# Stepwise edits to a nanobody against an enterococcal Mga-type protein

Target, the M protein trans-acting positive regulator (MGA) HTH domain-containing protein from Enterococcus: MKGGEKRFLLFKNLKKMTKEPSILEKSSERQIKLALILGMSDSDCDTLAQQLNITKKTLLSDVVFFNHTYSPIAINIDQYQITSLNIPSDQNLEDLIKQILNHSTNIQILKHIFIE

Starting nanobody (VHH): QVQLQESGGGLVQAGGSLRLSCAASGRTSSIFLTGWYRQAPGKEREFVATILIVGITYYADSVKGRFTISRDNAKNTVYLQMNSLKPEDTAVYYCAAARLRFRLNIDRPGEMDYWGQGTQVTVSS

Co-folded model of the target and the binder:
């Protein structure tokens, strides 16, 4: 039996789950936006907080979570609040986005269904 | 294969408004950002505005506060609302789009993957 048929059955179950209109959590959306903004160019904390419509306190909490979760990919904030994204040479921005989506509530919902 | 089609250009008096539309068709799921560039006679093509798939926007300094870029995901259409138009806004406006890349430089037109044919905007004094 080919692996494609087993993956097709899994995707059928995934399709049932997508009936729920909002699968992506707000925090995962912010992590994706943060990755995409910094993927284009360096920024600073004030600009990022404004673009994301959040407080600087929330931004710093998001950065701490990001660096813990996606190590060795990291967001650096220097002494002047200049903020940059460092991606190791063996990864790229698409790999980061995949990791964020894999960590999202969408993935946790999928794991719950298949584990049971 | 992504096709971009601009519309909404024309002749307008200084201080007036226009709304440009950019309809995308084909394999649009690969598009990371869509934006506008413009080229005045005798000048290089320059960045005007762009919108990312997640809604983040960027503007050239010369148009900030006057132009607004937006997207209608259902229609695969990006709009450029141009208010308080000036004669120096006269140009051919091009819709352009790019796929996801690390350190994509929107100030460099050569980094765009797809281009429309352009639409003329003329602002009379």

The site was largely hydrophobic, comprising the target's helical Leu36, Ile37, Gly39, Met40 and Leu93, with Asp42 and Ile87 in loops. Binder Phe32 (CDR1), Leu52, Val54, Ile56 and Tyr58 (CDR2) and Ile106 (CDR3) together covered Leu36, Ile37 and Met40. Elsewhere in CDR3, Leu100 and Phe102 lay against Leu93, while Arg103 formed a backbone hydrogen bond with Gly39 and a salt bridge with Asp42.

All structures and outcomes were computed, not measured. Numbering is sequential along each chain and follows no antibody scheme. Each step edited the template, meaning the best design so far.

## Step 1: Y58F

Y58F underperformed the starting design in silico and was discarded. Binder Tyr58 had rested against target Met40, but the variant could not be placed reliably. Because the edit removed only a hydroxyl, that polar group probably mattered, although the starting contacts did not show why.

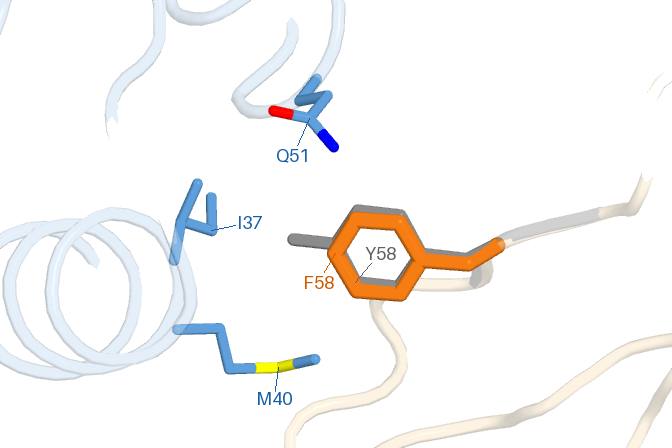
Y58F overlaid on the earlier pose, with the old side chain gray, the new one orange and target Ile37, Met40 and Gln51 blue. Throughout, dashed lines are the polar contacts of just the one model drawn; a bond that most other predictions lack is treated as absent in the text.

## Step 2: F32L

F32L was predicted to strengthen binding and became the template. The binder's phenylalanine had contacted target Leu36 and Met40, whereas leucine retained only Leu36. Binder Tyr58 gained a hydrogen bond to target Gln51 and Leu100 reached target Glu94, while Ile106 drew back from Met40. The smaller side chain may have let the loops settle differently.

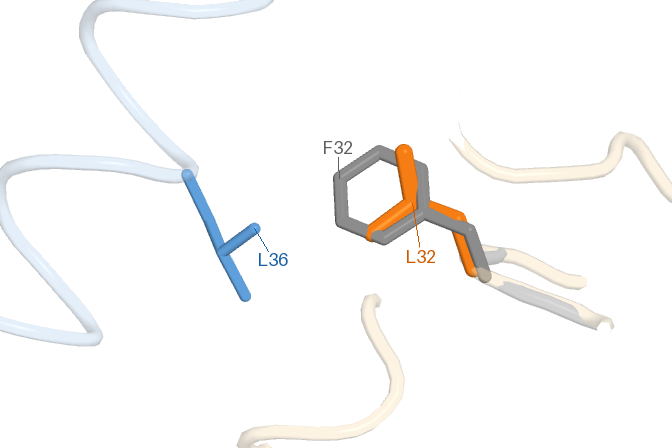
F32L beside target Leu36, with the old binder overlaid on the new pose.

## Step 3: F102I

F102I was far inferior by the score and was dropped. Binder Phe102 had fitted against target Gly39, Leu85 and Ile87, and no dependable complex emerged with isoleucine. Glycine leaves the helix backbone exposed, and a flat ring probably covered that surface better than a short, branched side chain.

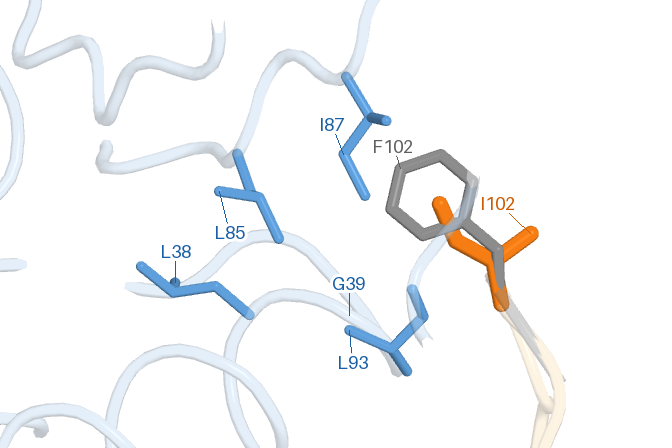
F102I among target Leu38, Gly39, Leu85, Ile87 and Leu93.

## Step 4: S30M and I56N

S30M with I56N was much less likely to bind, by the model, and neither edit was kept. Binder Ser30 had touched target Phe11, and Ile56 had lain against target Ile37 and Gln51. The variant's placement was uncertain. A polar amide would poorly match Ile37, but the edits were not tested separately.

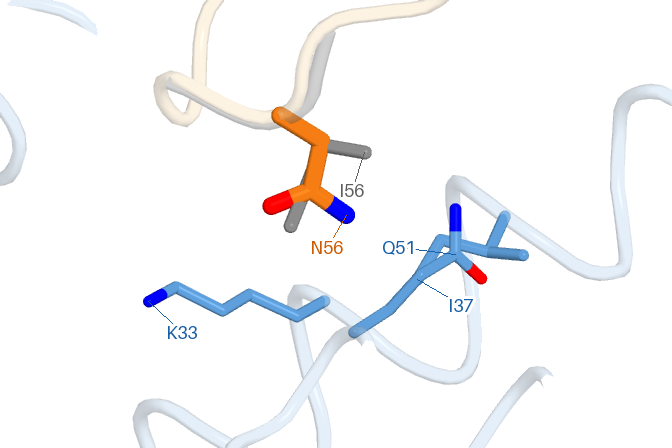
I56N overlaid on the earlier pose, near target Lys33, Ile37 and Gln51.

## Step 5: S29T and R101T

S29T with R101T underperformed by a wide margin in silico, leaving the template unchanged. Binder Ser29 had contacted target Phe8, while Arg101 only grazed target Gly39 and Leu93. These modest contacts did not explain why the variant lacked a credible binding mode. Threonine branches close to the backbone and may have altered either loop's shape.

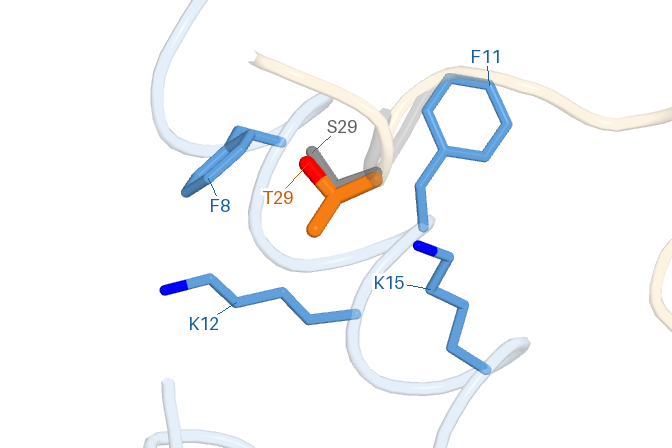
S29T overlaid on the earlier pose, near target Phe8, Phe11, Lys12 and Lys15.

## Step 6: L32F and I106M

L32F with I106M was predicted to weaken binding and was rejected. Both new side chains reached target Met40, and Phe32 kept the contact with Leu36. However, binder Ser30 lost target Phe11, and Val54 lost target Thr18 and Lys33. Extra bulk near Met40 may have displaced other parts of the interface, consistent with step 2.

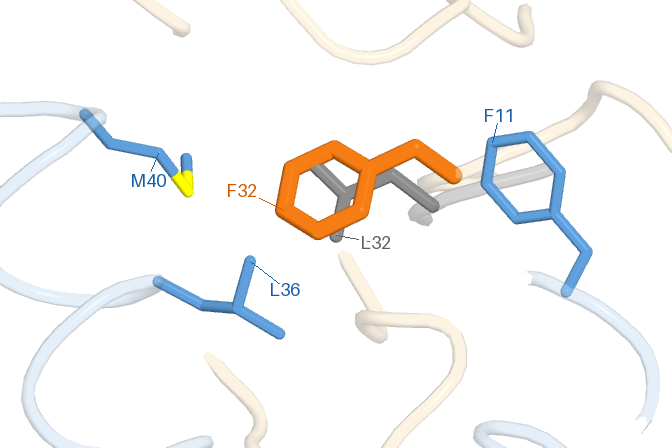
L32F with target Phe11, Leu36 and Met40.

## Step 7: F102W and P109V

F102W with P109V was superior by the score, and both edits were carried forward. Binder Trp102 retained the contacts with target Gly39, Leu85 and Ile87, while position 109 made no lasting contact before or after. Binder Arg103 gained target Ser41, and Ser30 lost target Phe11. The broader indole ring plausibly filled the site better, although removing proline could also have changed the loop.

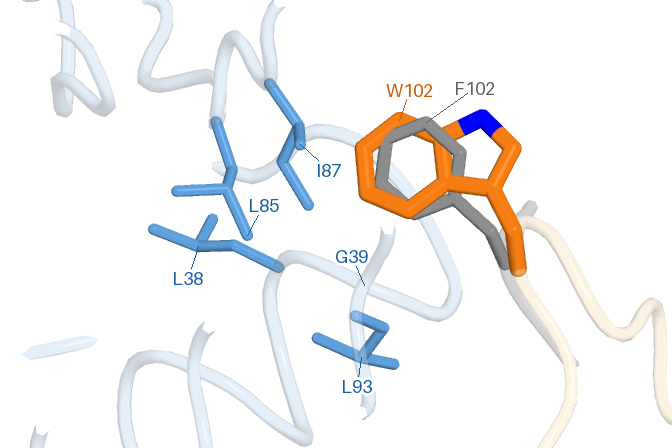
F102W among target Leu38, Gly39, Leu85, Ile87 and Leu93.

## Step 8: I106Y and G110S

I106Y with G110S outperformed the template in silico and replaced it. Binder Ile106 had only brushed target Met40, and neither new residue engaged the target consistently. Binder Leu33 also lost its packing against Met40. The contacts therefore did not explain the gain, which may have arisen from CDR3 conformation.

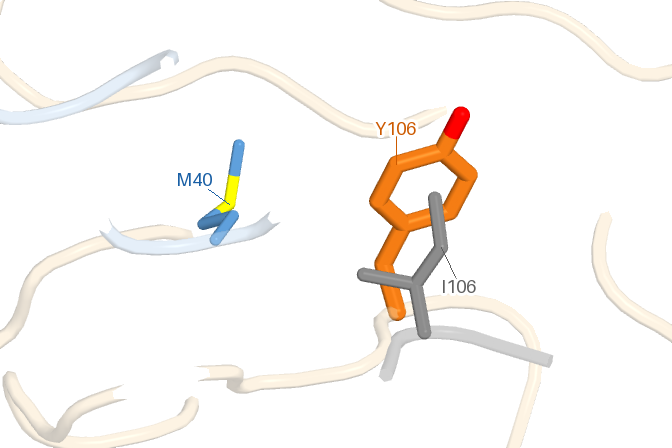
I106Y shown with target Met40.

## Step 9: L32T and Y58N

L32T with Y58N was predicted to weaken binding greatly and was discarded. Binder residue 32 exchanged target Leu36 for Phe11. Asn58 scarcely reached target Gln51, losing the tyrosine's hydrogen bond to it and the packing against Met40. Both edits withdrew nonpolar surface from the hydrophobic helix, and asparagine was probably too short to replace tyrosine.

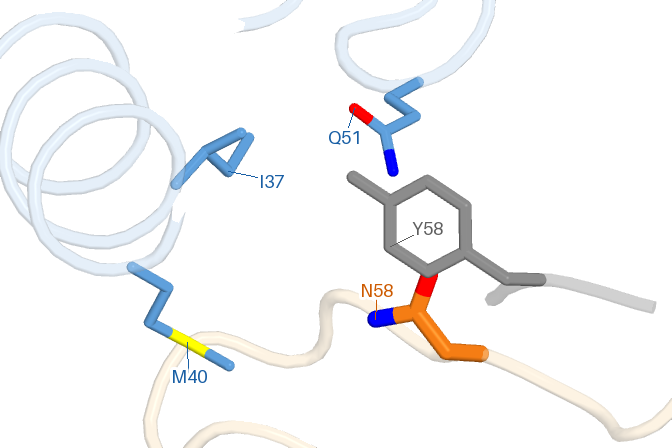
Y58N with target Ile37, Met40 and Gln51.

## Step 10: S30I, L52K and I56L

The combination of S30I, L52K and I56L was far inferior by the score and was not retained. Binder Leu52 had covered target Met40, Ile56 had contacted target Lys33, Ile37 and Gln51, and Ser30 had no stable partner. The variant gave no trustworthy arrangement. Burying a lysine charge against Met40 was a plausible cause, though the other edits may have contributed.

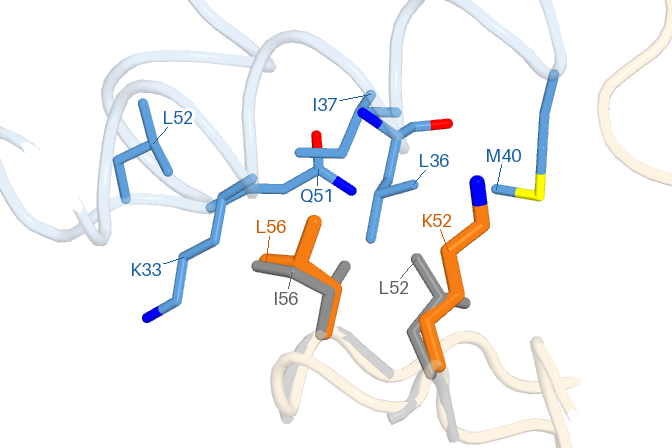
Binder edits I56L and L52K overlaid on the earlier pose, near target Lys33, Leu36, Ile37, Met40 and Gln51.

## Step 11: S30M, I53V and D107R

The variant carrying S30M, I53V and D107R was more likely to bind, by the model, and became the template. Unlike serine, binder Met30 was long enough to lie against target Glu94. Val53 made a marginal new contact with target Leu36, and position 107 remained off the interface. No single edit could be credited, but the tolerance of Met30 here suggested that I56N had been the liability in step 4.

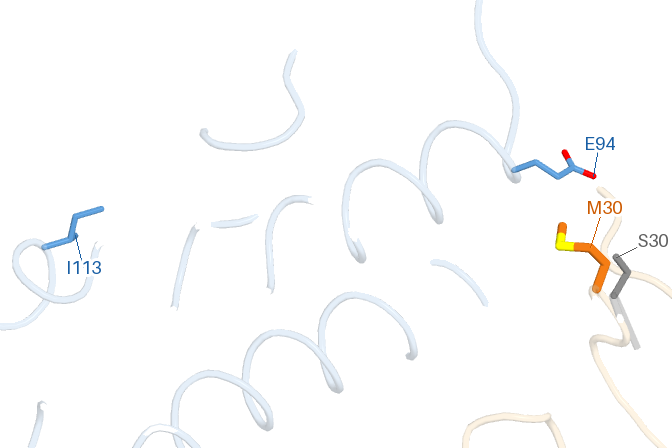
S30M with target Glu94 and Ile113.

## Step 12: I56T and L100F

I56T with L100F underperformed severely in silico and was dropped. Binder Ile56 had spanned target Lys33, Ile37 and Gln51, and Leu100 had met target Leu93. The edited nanobody could not be positioned with confidence. Threonine may have offered too little hydrophobic surface, or phenylalanine may have crowded Leu93.

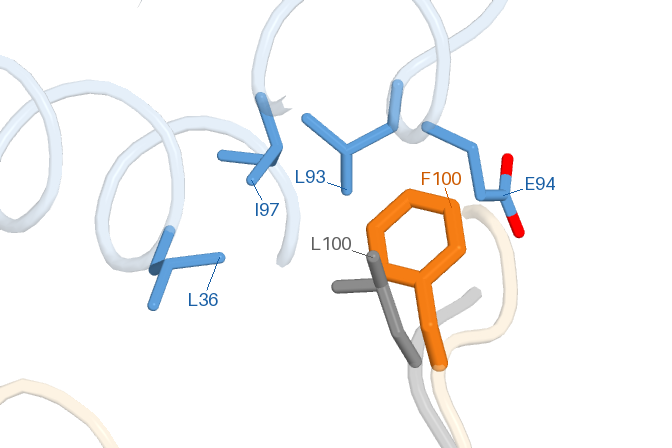
L100F overlaid on the earlier pose, near target Leu36, Leu93, Glu94 and Ile97.

## Step 13: M30S and W102F

M30S with W102F was predicted to weaken binding, so the template stood. Binder residue 30 lost target Glu94, and Phe102 kept target Gly39 and Ile87 but not Leu85. Both reversions shortened a side chain and removed a contact, which suggested that reach mattered at one or both positions.

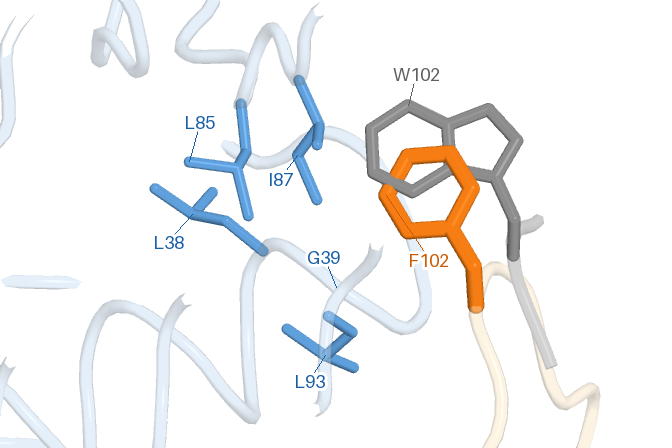
W102F among target Leu38, Gly39, Leu85, Ile87 and Leu93.

## Step 14: L33W and V54L

L33W with V54L was inferior by the score and was rejected. Binder Trp33 contacted target Leu36 and Met40, where leucine had only skimmed Met40. Leu54 left Leu36 for target Glu29 and Ile32, keeping Lys33 and adding a backbone hydrogen bond to it. Further contacts appeared elsewhere, but binder Leu32 and Leu52 both lost Met40. The larger residues may have added contacts at the expense of a better existing fit.

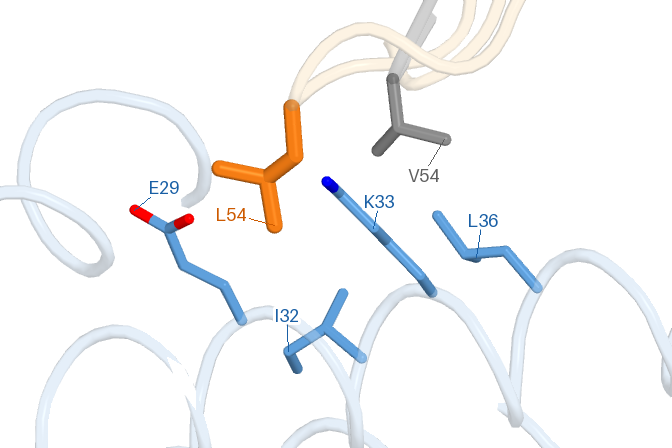
V54L with target Glu29, Ile32, Lys33 and Leu36.

## Step 15: V53I and W102Y

V53I with W102Y was less likely to bind, by the model, and was not kept. Binder residue 53 still only grazed target Leu36. Tyr102 retained target Gly39 and Ile87 but traded packing against Leu85 for a hydrogen bond to its backbone. Binder Arg103 lost its hydrogen bond to the backbone of target Leu38. The new polar contact apparently did not offset these losses.

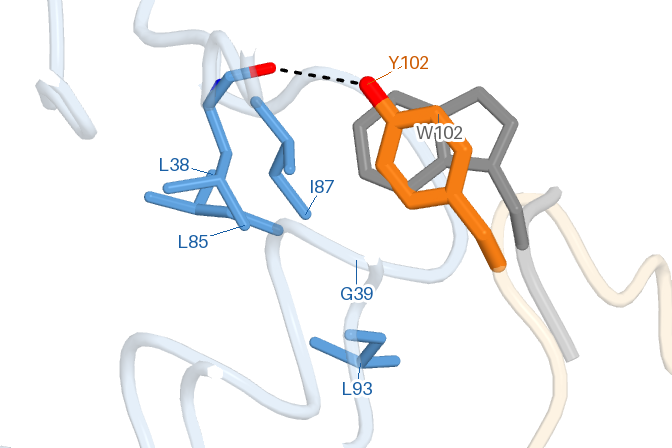
W102Y among target Leu38, Gly39, Leu85, Ile87 and Leu93.

## Step 16: L32F, W102F and N105D

Together, L32F, W102F and N105D were predicted to weaken binding sharply and were discarded. Binder Phe32 contacted target Leu36 and Met40, as Leu32 by then did. Phe102 lost target Leu85, and position 105 stayed off the interface. Binder Met30 lost target Glu94, although Tyr58 gained packing against Gln51. Both phenylalanines had appeared in less favored designs, so their costs may have added up, but an effect of the new charge could not be excluded.

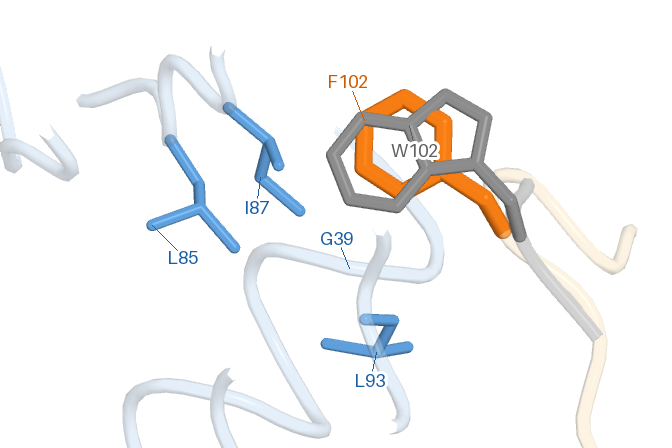
W102F near target Gly39, Leu85, Ile87 and Leu93, with the old binder overlaid on the new pose.

## Final design and preferences of the target

The best design came from step 11 and was far superior to the start by the score. It carried S30M, F32L, I53V, F102W, I106Y, D107R, P109V and G110S.

Final sequence: QVQLQESGGGLVQAGGSLRLSCAASGRTSMILLTGWYRQAPGKEREFVATILVVGITYYADSVKGRFTISRDNAKNTVYLQMNSLKPEDTAVYYCAAARLRWRLNYRRVSEMDYWGQGTQVTVSS

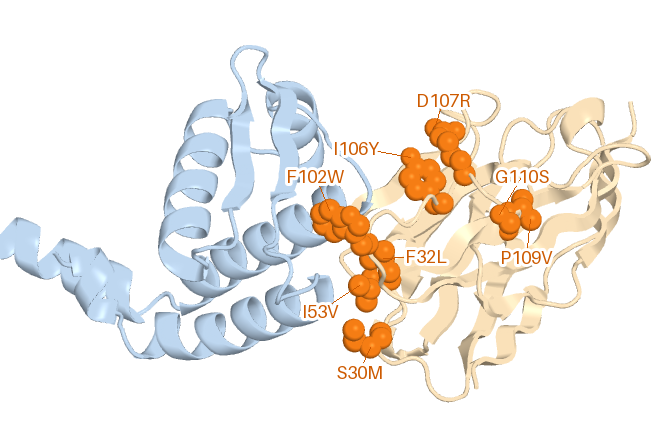
The final complex, with the target pale blue, the binder pale orange and side chains that differ from the start as orange spheres.

The predictions favored moderately sized aliphatic side chains at binder positions 32, 52, 54 and 56, covering target Lys33, Leu36, Ile37 and Met40. Beside them, binder Tyr58 supplied both a ring against Met40 and a hydrogen bond to target Gln51.

In CDR3, they favored a large aromatic at 102, preferably tryptophan, against target Gly39, Leu85 and Ile87, and leucine at 100 against Leu93. Binder Arg103, which was never varied, provided hydrogen bonds to the backbone of target Leu38 and Gly39 and the salt bridge to Asp42. In CDR1, Met30 extended the interface to target Glu94. The retained edits at 106, 107, 109 and 110 made no steady contacts, and their individual value remained unresolved.

The predictions disfavored removing the hydroxyl at 58 or the ring at 102. On the less certain evidence of combined edits, they also argued against polar or charged residues at 32, 52 and 56, threonine at 29 or 101, and added bulk at 33, 54 or 100. A close fit over the hydrophobic helix appeared to matter more than additional contacts.